# Side-chain swaps in a nanobody against an Alicyclobacillus thioesterase domain-containing protein

The starting design was a 113-residue nanobody, modelled against the β-strands and nearby loops of a thioesterase domain-containing protein from Alicyclobacillus.

Target: MRFILQPLDQFLGFQYQRLSSARVLILLQLKPIHFNSVGVVHGGIISTMVDVAMSNLVEADENGVQRAVTTDLHTTFVTGATGEMLAAEASIVKQGRRLMYAECEVRNDQDQLVARSVGTFFMKQTE

Starting nanobody: DVQLVESGGGLVQPGGSLRLSCAASESSPPIYLMAWYRQGPGEQRELVAVIRSSGKRDYADSVKGRFTISRDNAKNMVYLLMSNLRPEDTAVYYCNRIFGDPWGQGTQVTVSS

A model of the two together, with the target as the first chain:
């Protein structure tokens, strides 16, 4: 099952695991570059992480190109993220023909809920 | 790094059951995400089941309803109960933390009619 290939993910250090056809896990080992000036993980990193996790609910094409695009993304930051690792678990809420509704929870290595997100994705037409 | 040793594999008939065990080589705090993977002949290693330190579990679609992952944090053990086994479940089974390194030797499961 193919994941989206994009340079930003490698630069940030995201690692992917497909749990099922409807569930994706994105892991990030935290490094100093991920933290903001107050010592918690930058909100932009978390927002990128959930977008990547939910986008990968749709299998990429044979060249690693995404088959859906984000149209709406809403992230609630529950707690400042600290620790050694973040895990983003994305799941399909509703799969329509043209739109997919998805959700994502982000937890750290101590199983603390860091963020919760919902998103809407527009399915690109194949061929 | 914690070493994990898999055991409990064997030869079973279709429809049979096996329980795999994964033991840590030394005491350590519970690892947040532990998983079972499998690798069939000529195939890439694939995730089968994952369990969090909280006990929350997830499964690959191919094994959902047939396999149960569990853990005993006090003993640093992770288990995989496999039921209603099918020939396509034949593989070497590995446990590891998610994205862990290195891998153990694994334990062979063979389902043959």
């Amino acid at each position: 099952m193919r994941f989206i290939l994009q340079p930003l993910d490698q630069f940030l250090g995201f690692q992917y695991q497909r749990l099922s056809s409807a569930r994706v896990l994105i892991l990030l080992q935290l490094k100093p570059i991920h933290f903001n000036s107050v010592g918690v993980v930058h909100g932009g990193i978390i927002s990128t992480m959930v977008d990547v996790a939910m986008s990968n609910l749709v299998e990429a094409d044979e060249n690693g190109v995404q088959r859906a695009v984000t149209t709406d993304l809403h992230t609630t930051f529950v707690t400042g993220a600290t620790g050694e690792m973040l895990a983003a678990e994305a799941s399909i809420v509703k799969q329509g023909r043209r739109l997919m509704y998805a959700e994502c929870e982000v937890r750290n290595d101590q199983d603390q809920l860091v963020a919760r997100s919902v998103g809407t994705f527009f399915m690109k037409q194949t061929e | 790094d914690v070493q994990l040793v898999e055991s409990g594999g064997g030869l079973v008939q279709p429809g049979g059951s096996l329980r795999l065990s994964c033991a840590a080589s030394e005491s350590s705090p519970p690892i947040y995400l532990m998983a079972w993977y499998r690798q069939g002949p000529g195939e890439q290693r694939e995730l089968v089941a994952v369990i969090r330190s909280s006990g929350k579990r997830d499964y690959a679609d191919s094994v959902k309803g047939r396999f149960t992952i569990s853990r005993d944090n006090a003993k640093n053990m992770v288990y995989l109960l496999m039921s209603n086994l099918r020939p396509e479940d034949t593989a070497v089974y590995y446990c590891n933390r998610i994205f862990g390194d290195p891998w153990g030797q694994g334990t062979q499961v063979t389902v043959s009619s």

Numbering runs sequentially along each chain, with no antibody scheme. The binder's CDR3 laid I98 against target L27, and F99 against Q15, Y16 and L27. In CDR1, Y32 rested on target M85, D109 and D111 and hydrogen-bonded to D111. In CDR2, R52 formed a salt bridge with target E89 and D58 formed one with target R23, though each also sat near a like charge. From the framework, L47 covered target Q17 and L19, while D61 touched S20 and hydrogen-bonded to S21.

Every structure and binding outcome here was computed, and none was measured. Each variant was built on and compared with the best design so far, called the baseline.

## Y32F+D58R+F99L

Y32F+D58R+F99L ranked higher than the starting design and became the baseline. Without its hydroxyl, binder residue 32 lost the hydrogen bond to target D111, but the ring now reached A87 and N108 as well as M85 and D109. The charge reversal at 58 moved its salt bridge from target R23 to E89, although the arginine still lay against positive R23. L99 kept target Q15 and L27 and traded Y16 for M85.

Elsewhere, binder Y37 gained a hydrogen bond to Q17, and R52 a salt bridge to D111. With three simultaneous swaps, none could take the credit alone.

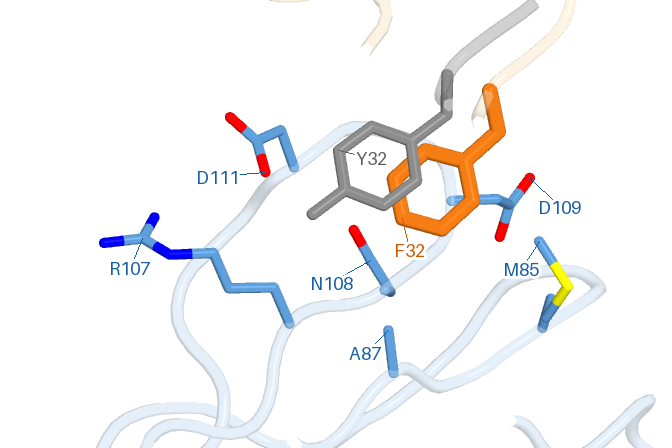
Y32F beside target M85, A87, N108, D109 and D111, with the old side chain gray, the new one orange and target residues blue. The close-ups each come from a single predicted structure, whose polar contacts are dashed; the text goes by what most predictions agree on, which may be fewer bonds.

## G100N

G100N left the ranking about where it was and was not kept. The CDR3 glycine had only grazed target Q15, and asparagine found no lasting partner, so the added amide apparently had little to do.

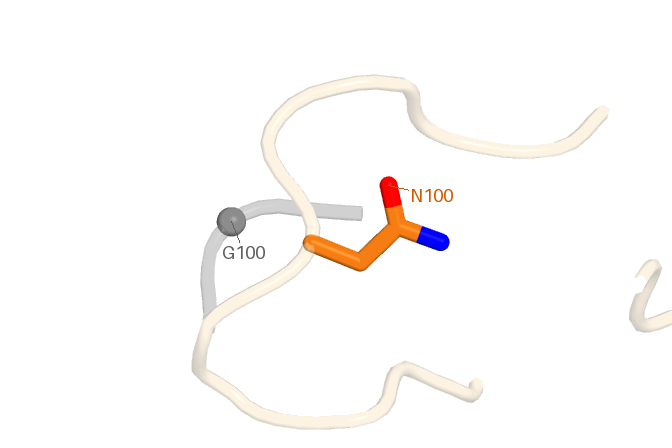
G100N, with no target residue near enough to be drawn.

## L33R+V50I+G100D

L33R+V50I+G100D came out behind in the prediction and was dropped. In the baseline, binder L33 lay against target L27, while V50 and G100 brushed L19 and Q15, respectively. The variant could not be placed reliably, so its contacts were unknown. Putting a charged arginine against a leucine was one plausible cost, but either other swap could have contributed.

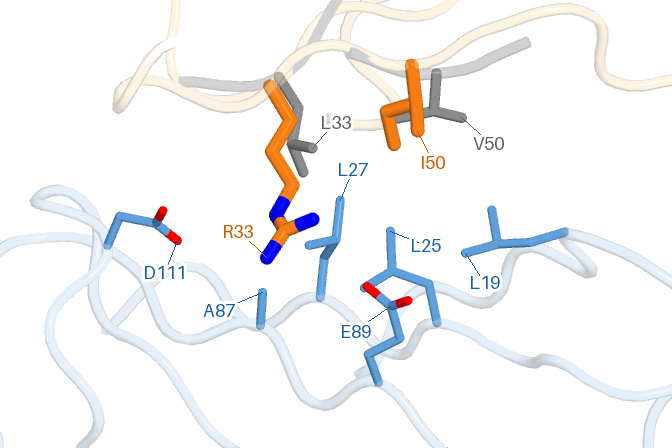
L33R and V50I with target L19, L25, L27, A87, E89 and D111.

## R52Y+I98L

R52Y+I98L was predicted to strengthen binding, and both swaps were carried forward. Binder R52 had formed salt bridges with target E89 and D111, whereas tyrosine hydrogen-bonded to E89. Binder K56 picked up a salt bridge to E89, and L98 sat on target L27 as isoleucine had.

The gain came despite the loss of binder S54's hydrogen bond to D111 and Y37's packing against Q17. A neutral donor at 52 may have eased the crowding of positive charge in CDR2, though its effect was not separated from that of I98L.

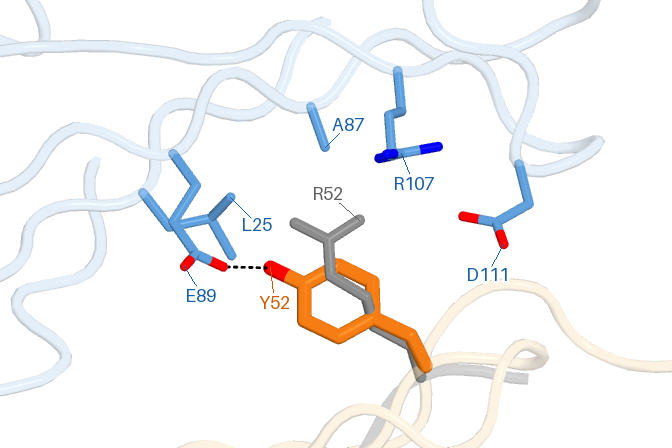
R52Y among target L25, A87, E89, R107 and D111.

## K56R

K56R made no clear difference to the prediction, so lysine stayed. Arginine kept the bridge to target E89 and added one to D111, and binder S54 also hydrogen-bonded to D111. Like lysine, it sat near positive target R107. The added polar contacts may have only repaid the cost of taking those groups out of water.

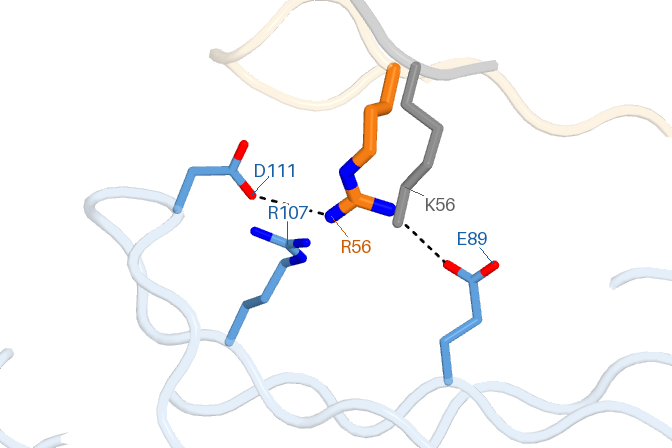
K56R near target E89, R107 and D111.

## K56R+R58Y

K56R+R58Y ranked lower and was set aside. Binder Y58 still lay on target L19 and R23 and hydrogen-bonded to the L19 backbone, but the salt bridge from 58 to E89 was gone. Binder Y52 also lost its bond to E89, and D61 lost part of its hold on S20 and S21. Since K56R alone had been neutral, R58Y was the likelier cause.

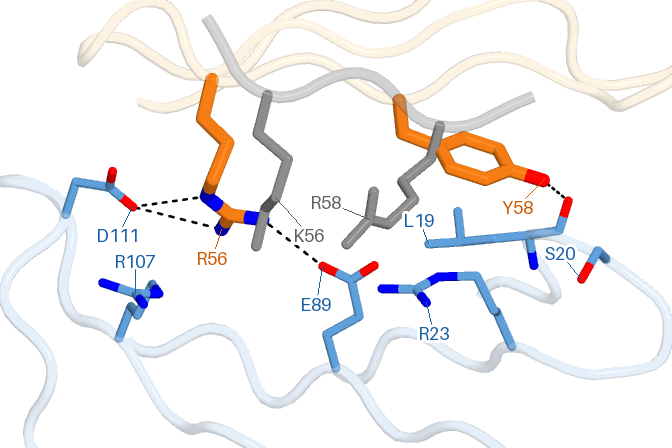
R58Y and K56R with target L19, S20, R23, E89, R107 and D111.

## F32L

F32L was predicted to weaken binding sharply, and the baseline stood. The binder's phenylalanine had spanned target M85, A87, N108, D109 and D111, and with leucine no trustworthy complex emerged. This single swap suggested that the patch needed a broad, flat ring, and that being hydrophobic was not enough.

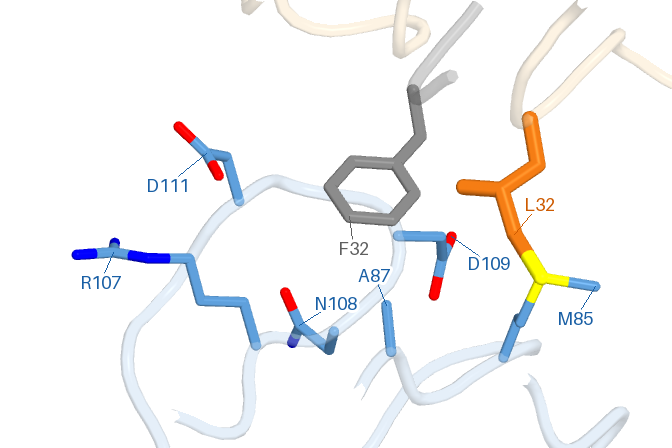
F32L against target M85, A87, N108, D109 and D111.

## F32L+R58Y

F32L+R58Y also ranked below the baseline and was discarded. This time the complex could be modelled, and binder L32 reached only target M85 and D109. Y58 replaced the salt bridge to E89 with a hydrogen bond, while binder D61 lost its contacts with S20 and S21. The smaller footprint at 32 fitted the case for a ring, although the contacts did not explain why the pair fared less badly than F32L alone.

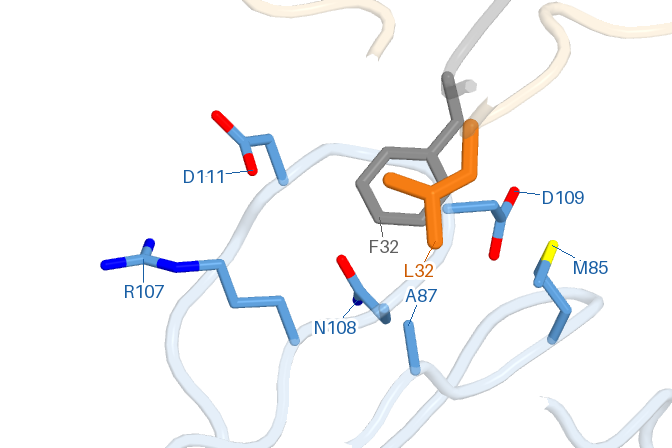
The F32L swap of this pair, with target M85, A87, N108, D109 and D111.

## F32M+R58Y

The prediction put F32M+R58Y behind, leaving the baseline unchanged. Methionine reached target M85, A87 and D109 but missed N108 and D111. Binder Y58 again hydrogen-bonded to E89, and D61 again came away from S20 and S21. Every variant containing R58Y had loosened D61, hinting that tyrosine shifted that edge of the interface. Methionine's own share of the loss was unclear.

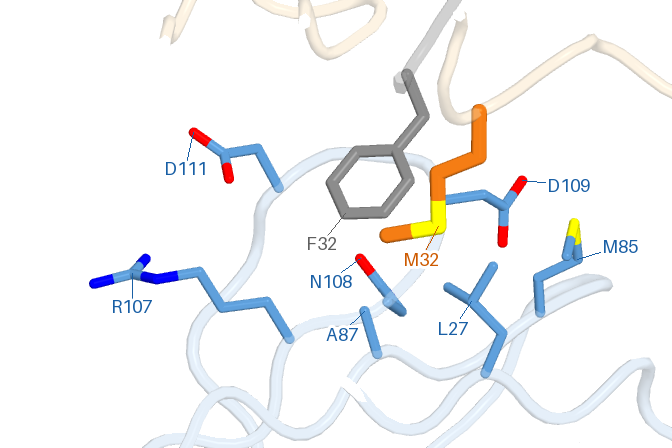
F32M amid target L27, M85, A87, N108, D109 and D111.

## S53H+S54K

S53H+S54K was predicted to weaken binding and was not adopted. Both binder serines had skimmed target D111. Histidine made no stable contact, and lysine leaned on D111 without forming a salt bridge. Binder D61 also lost its bond to the S21 backbone. Simply placing a positive charge beside an acid had not produced an ion pair.

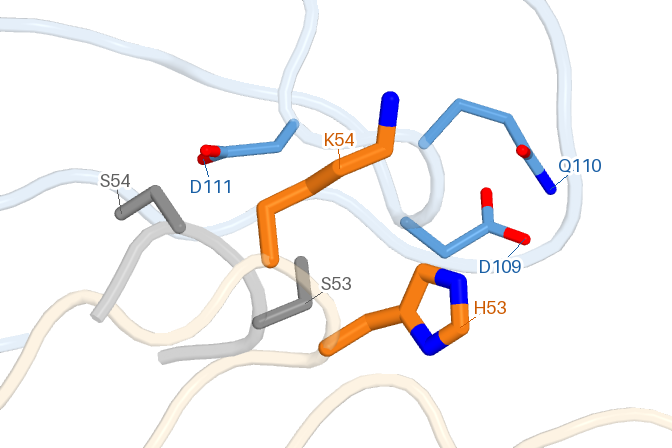
S54K and S53H next to target D109, Q110 and D111.

## Y52H+Y59R

Y52H+Y59R fell far behind in the prediction and was dropped. Binder Y52 had hydrogen-bonded to target E89, while Y59 had only light contact with L19 and S20. The variant had no dependable placement. The shorter histidine might have failed to reach E89, but the new charge at 59 could also have mattered.

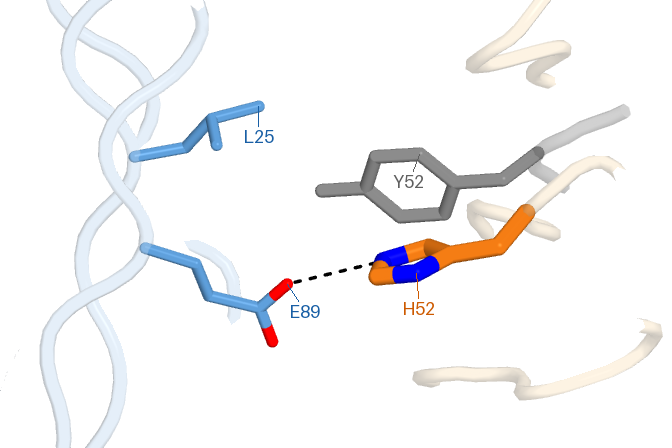
Y52H with target L25 and E89.

## S53G

S53G ranked lower, so serine remained. The slight contact between residue 53 and target D111 disappeared, binder S54 gained a hydrogen bond to D111, and D61 slipped off S20. These small shifts did not clearly explain the result. Glycine may have made CDR2 more flexible and costlier to hold in its bound shape.

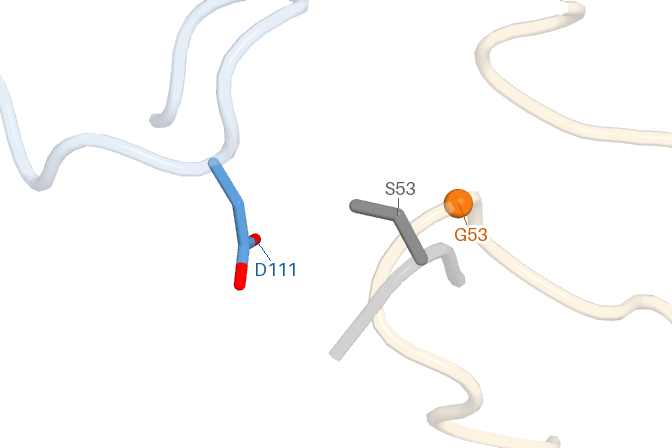
S53G beside target D111.

## Y52L

Y52L ranked far lower and was rejected. Leucine had no way to reproduce the tyrosine's hydrogen bond to target E89, and the model found no convincing binding position. The swap removed both hydroxyl and ring, so either could have been the important loss.

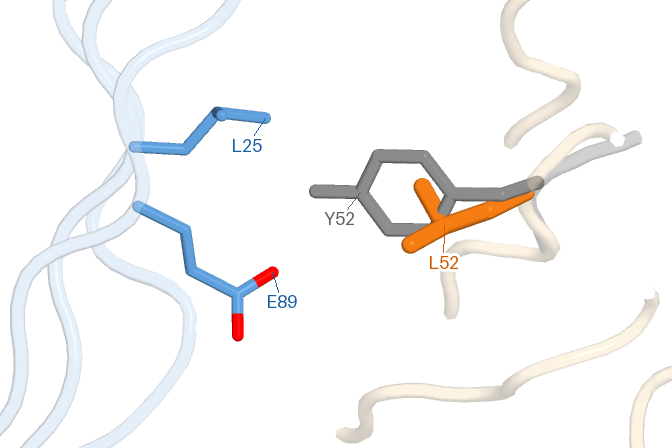
Y52L laid onto the earlier design's pose, with target L25 and E89.

## F32M+L99N

With F32M+L99N, predicted binding weakened greatly, and neither swap was kept. Binder F32 and L99 had both pressed against target M85, and the variant's placement was too uncertain to read. Removing the ring while making its neighbor polar may have stripped too much nonpolar cover from that methionine.

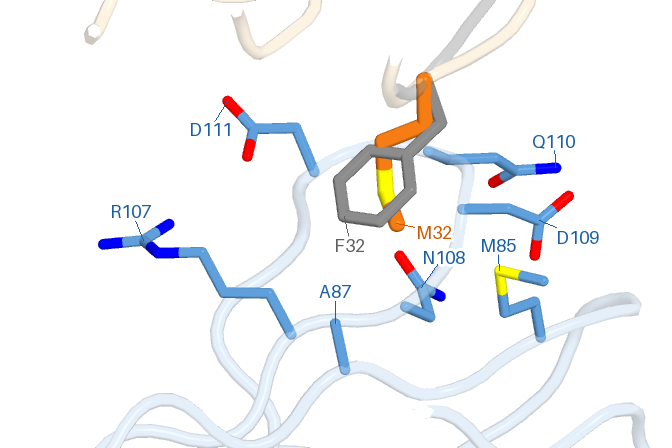
F32M overlaid on the earlier design's pose, near target M85, A87, N108, D109 and D111.

## L33I

L33I came out ahead in the prediction and joined the baseline. Binder L33 had rested on target L27, whereas isoleucine lightly touched L25, L27 and A87. Binder V50 also settled against L19. Moving the side-chain branch closer to the backbone may have let the surrounding hydrophobic surfaces fit better, even though residue 33's own contacts were light.

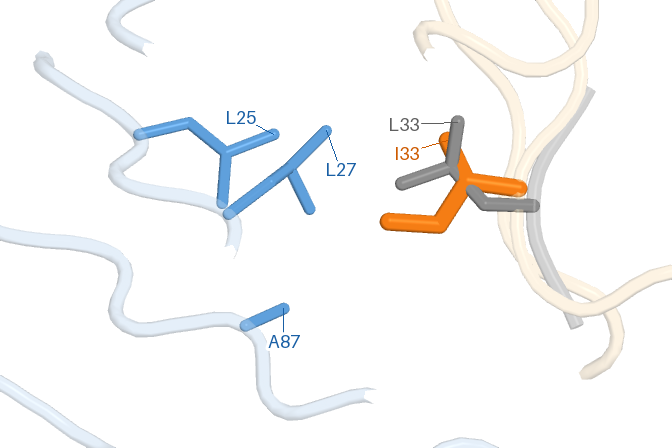
L33I facing target L25, L27 and A87.

## L98N+D101E

L98N+D101E ranked higher and became the baseline. Binder L98 had contacted target Q17 and L27, but asparagine lay against M85. Residue 101 had no persistent target contact before or after.

The neighbors rearranged too: binder L99 left M85, P30 met E84, F32 reached L27, and Y37 regained its packing against Q17. The benefit may therefore have come from reseating the loops, and it could not be assigned to either swap.

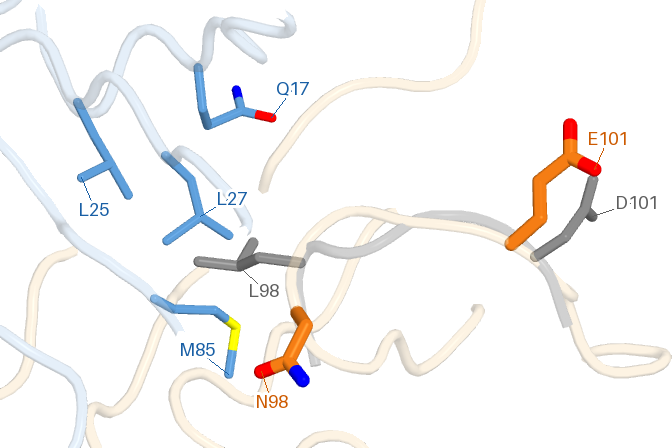
L98N and D101E with target Q17, L25, L27 and M85.

## K56R on the updated baseline

K56R again ranked about level and was left out. As before, arginine bridged both target E89 and D111, and binder S54 gained a hydrogen bond to D111. Possibly offsetting this, the arginine came near positive target R107, and binder P30 lost contact with E84.

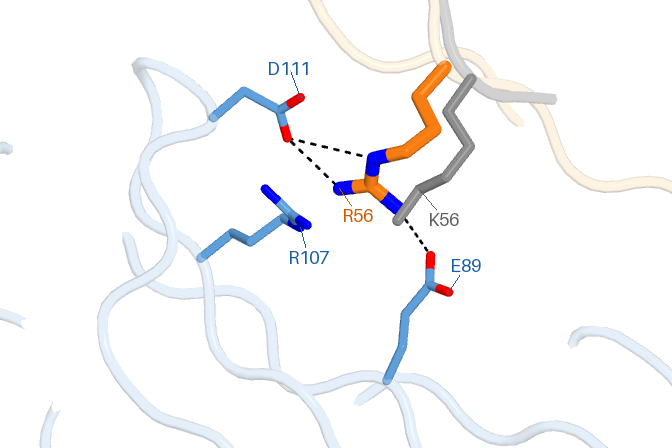
K56R alongside target E89, R107 and D111.

## P29A+L99Q+G100V

P29A+L99Q+G100V came out far behind in the prediction and was discarded. Binder P29 had rested on target E84 and M85. L99 had covered L25 and L27 while its backbone hydrogen-bonded to Q15, which G100 just brushed. No reliable complex was obtained for the variant. Losing proline's rigidity, putting an amide against leucines and restricting the glycine backbone were all possible causes.

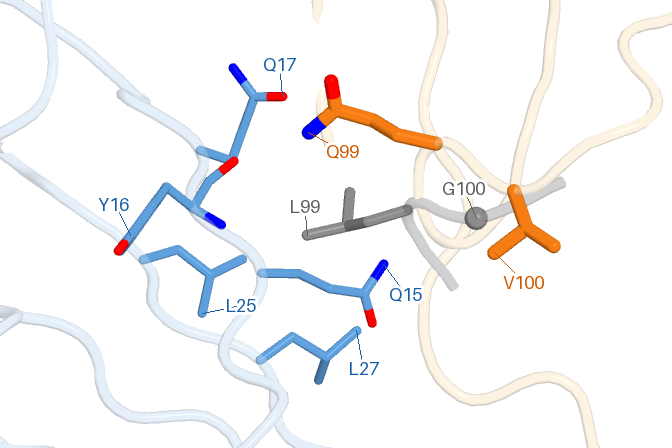
L99Q and G100V superimposed on the earlier design's pose, with target Q15, Y16, Q17, L25 and L27.

## The final design and what the target favored

The best design carried Y32F+L33I+R52Y+D58R+I98N+F99L+D101E, with position 98 having passed through leucine. It ranked far higher than the start, and its interface was predicted with confidence.

Final nanobody: DVQLVESGGGLVQPGGSLRLSCAASESSPPIFIMAWYRQGPGEQRELVAVIYSSGKRRYADSVKGRFTISRDNAKNMVYLLMSNLRPEDTAVYYCNRNLGEPWGQGTQVTVSS

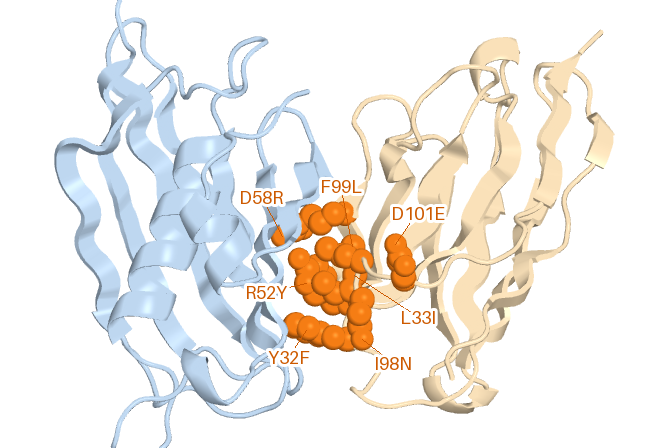
The whole final complex, with the target pale blue, the binder pale orange and side chains that differ from the start as orange spheres.

The predictions favored nonpolar cover over target L19, L25, L27, M85 and A87. On the binder, that meant phenylalanine at 32, isoleucine at 33 and leucine at 99, supported by P29, L47 and V50. Position 98 accepted a polar asparagine against M85, at least alongside E101.

Target E89 was the polar focus, best served by a hydrogen-bonding tyrosine at binder 52, arginine at 58, and either lysine or arginine at 56. Framework Y37 and D61, never swapped, added hydrogen bonds to target Q17 and S21.

The predictions disfavored leucine at binder 32 or 52 and glycine at 53. Variants with tyrosine at 58, arginine at 33 or an amide at 99 also fell behind, though always in combination with other swaps. Extra contacts to target D111 brought no predicted gain, so the favored approach was to preserve the ring at 32, the hydrophobic fit and the network around E89.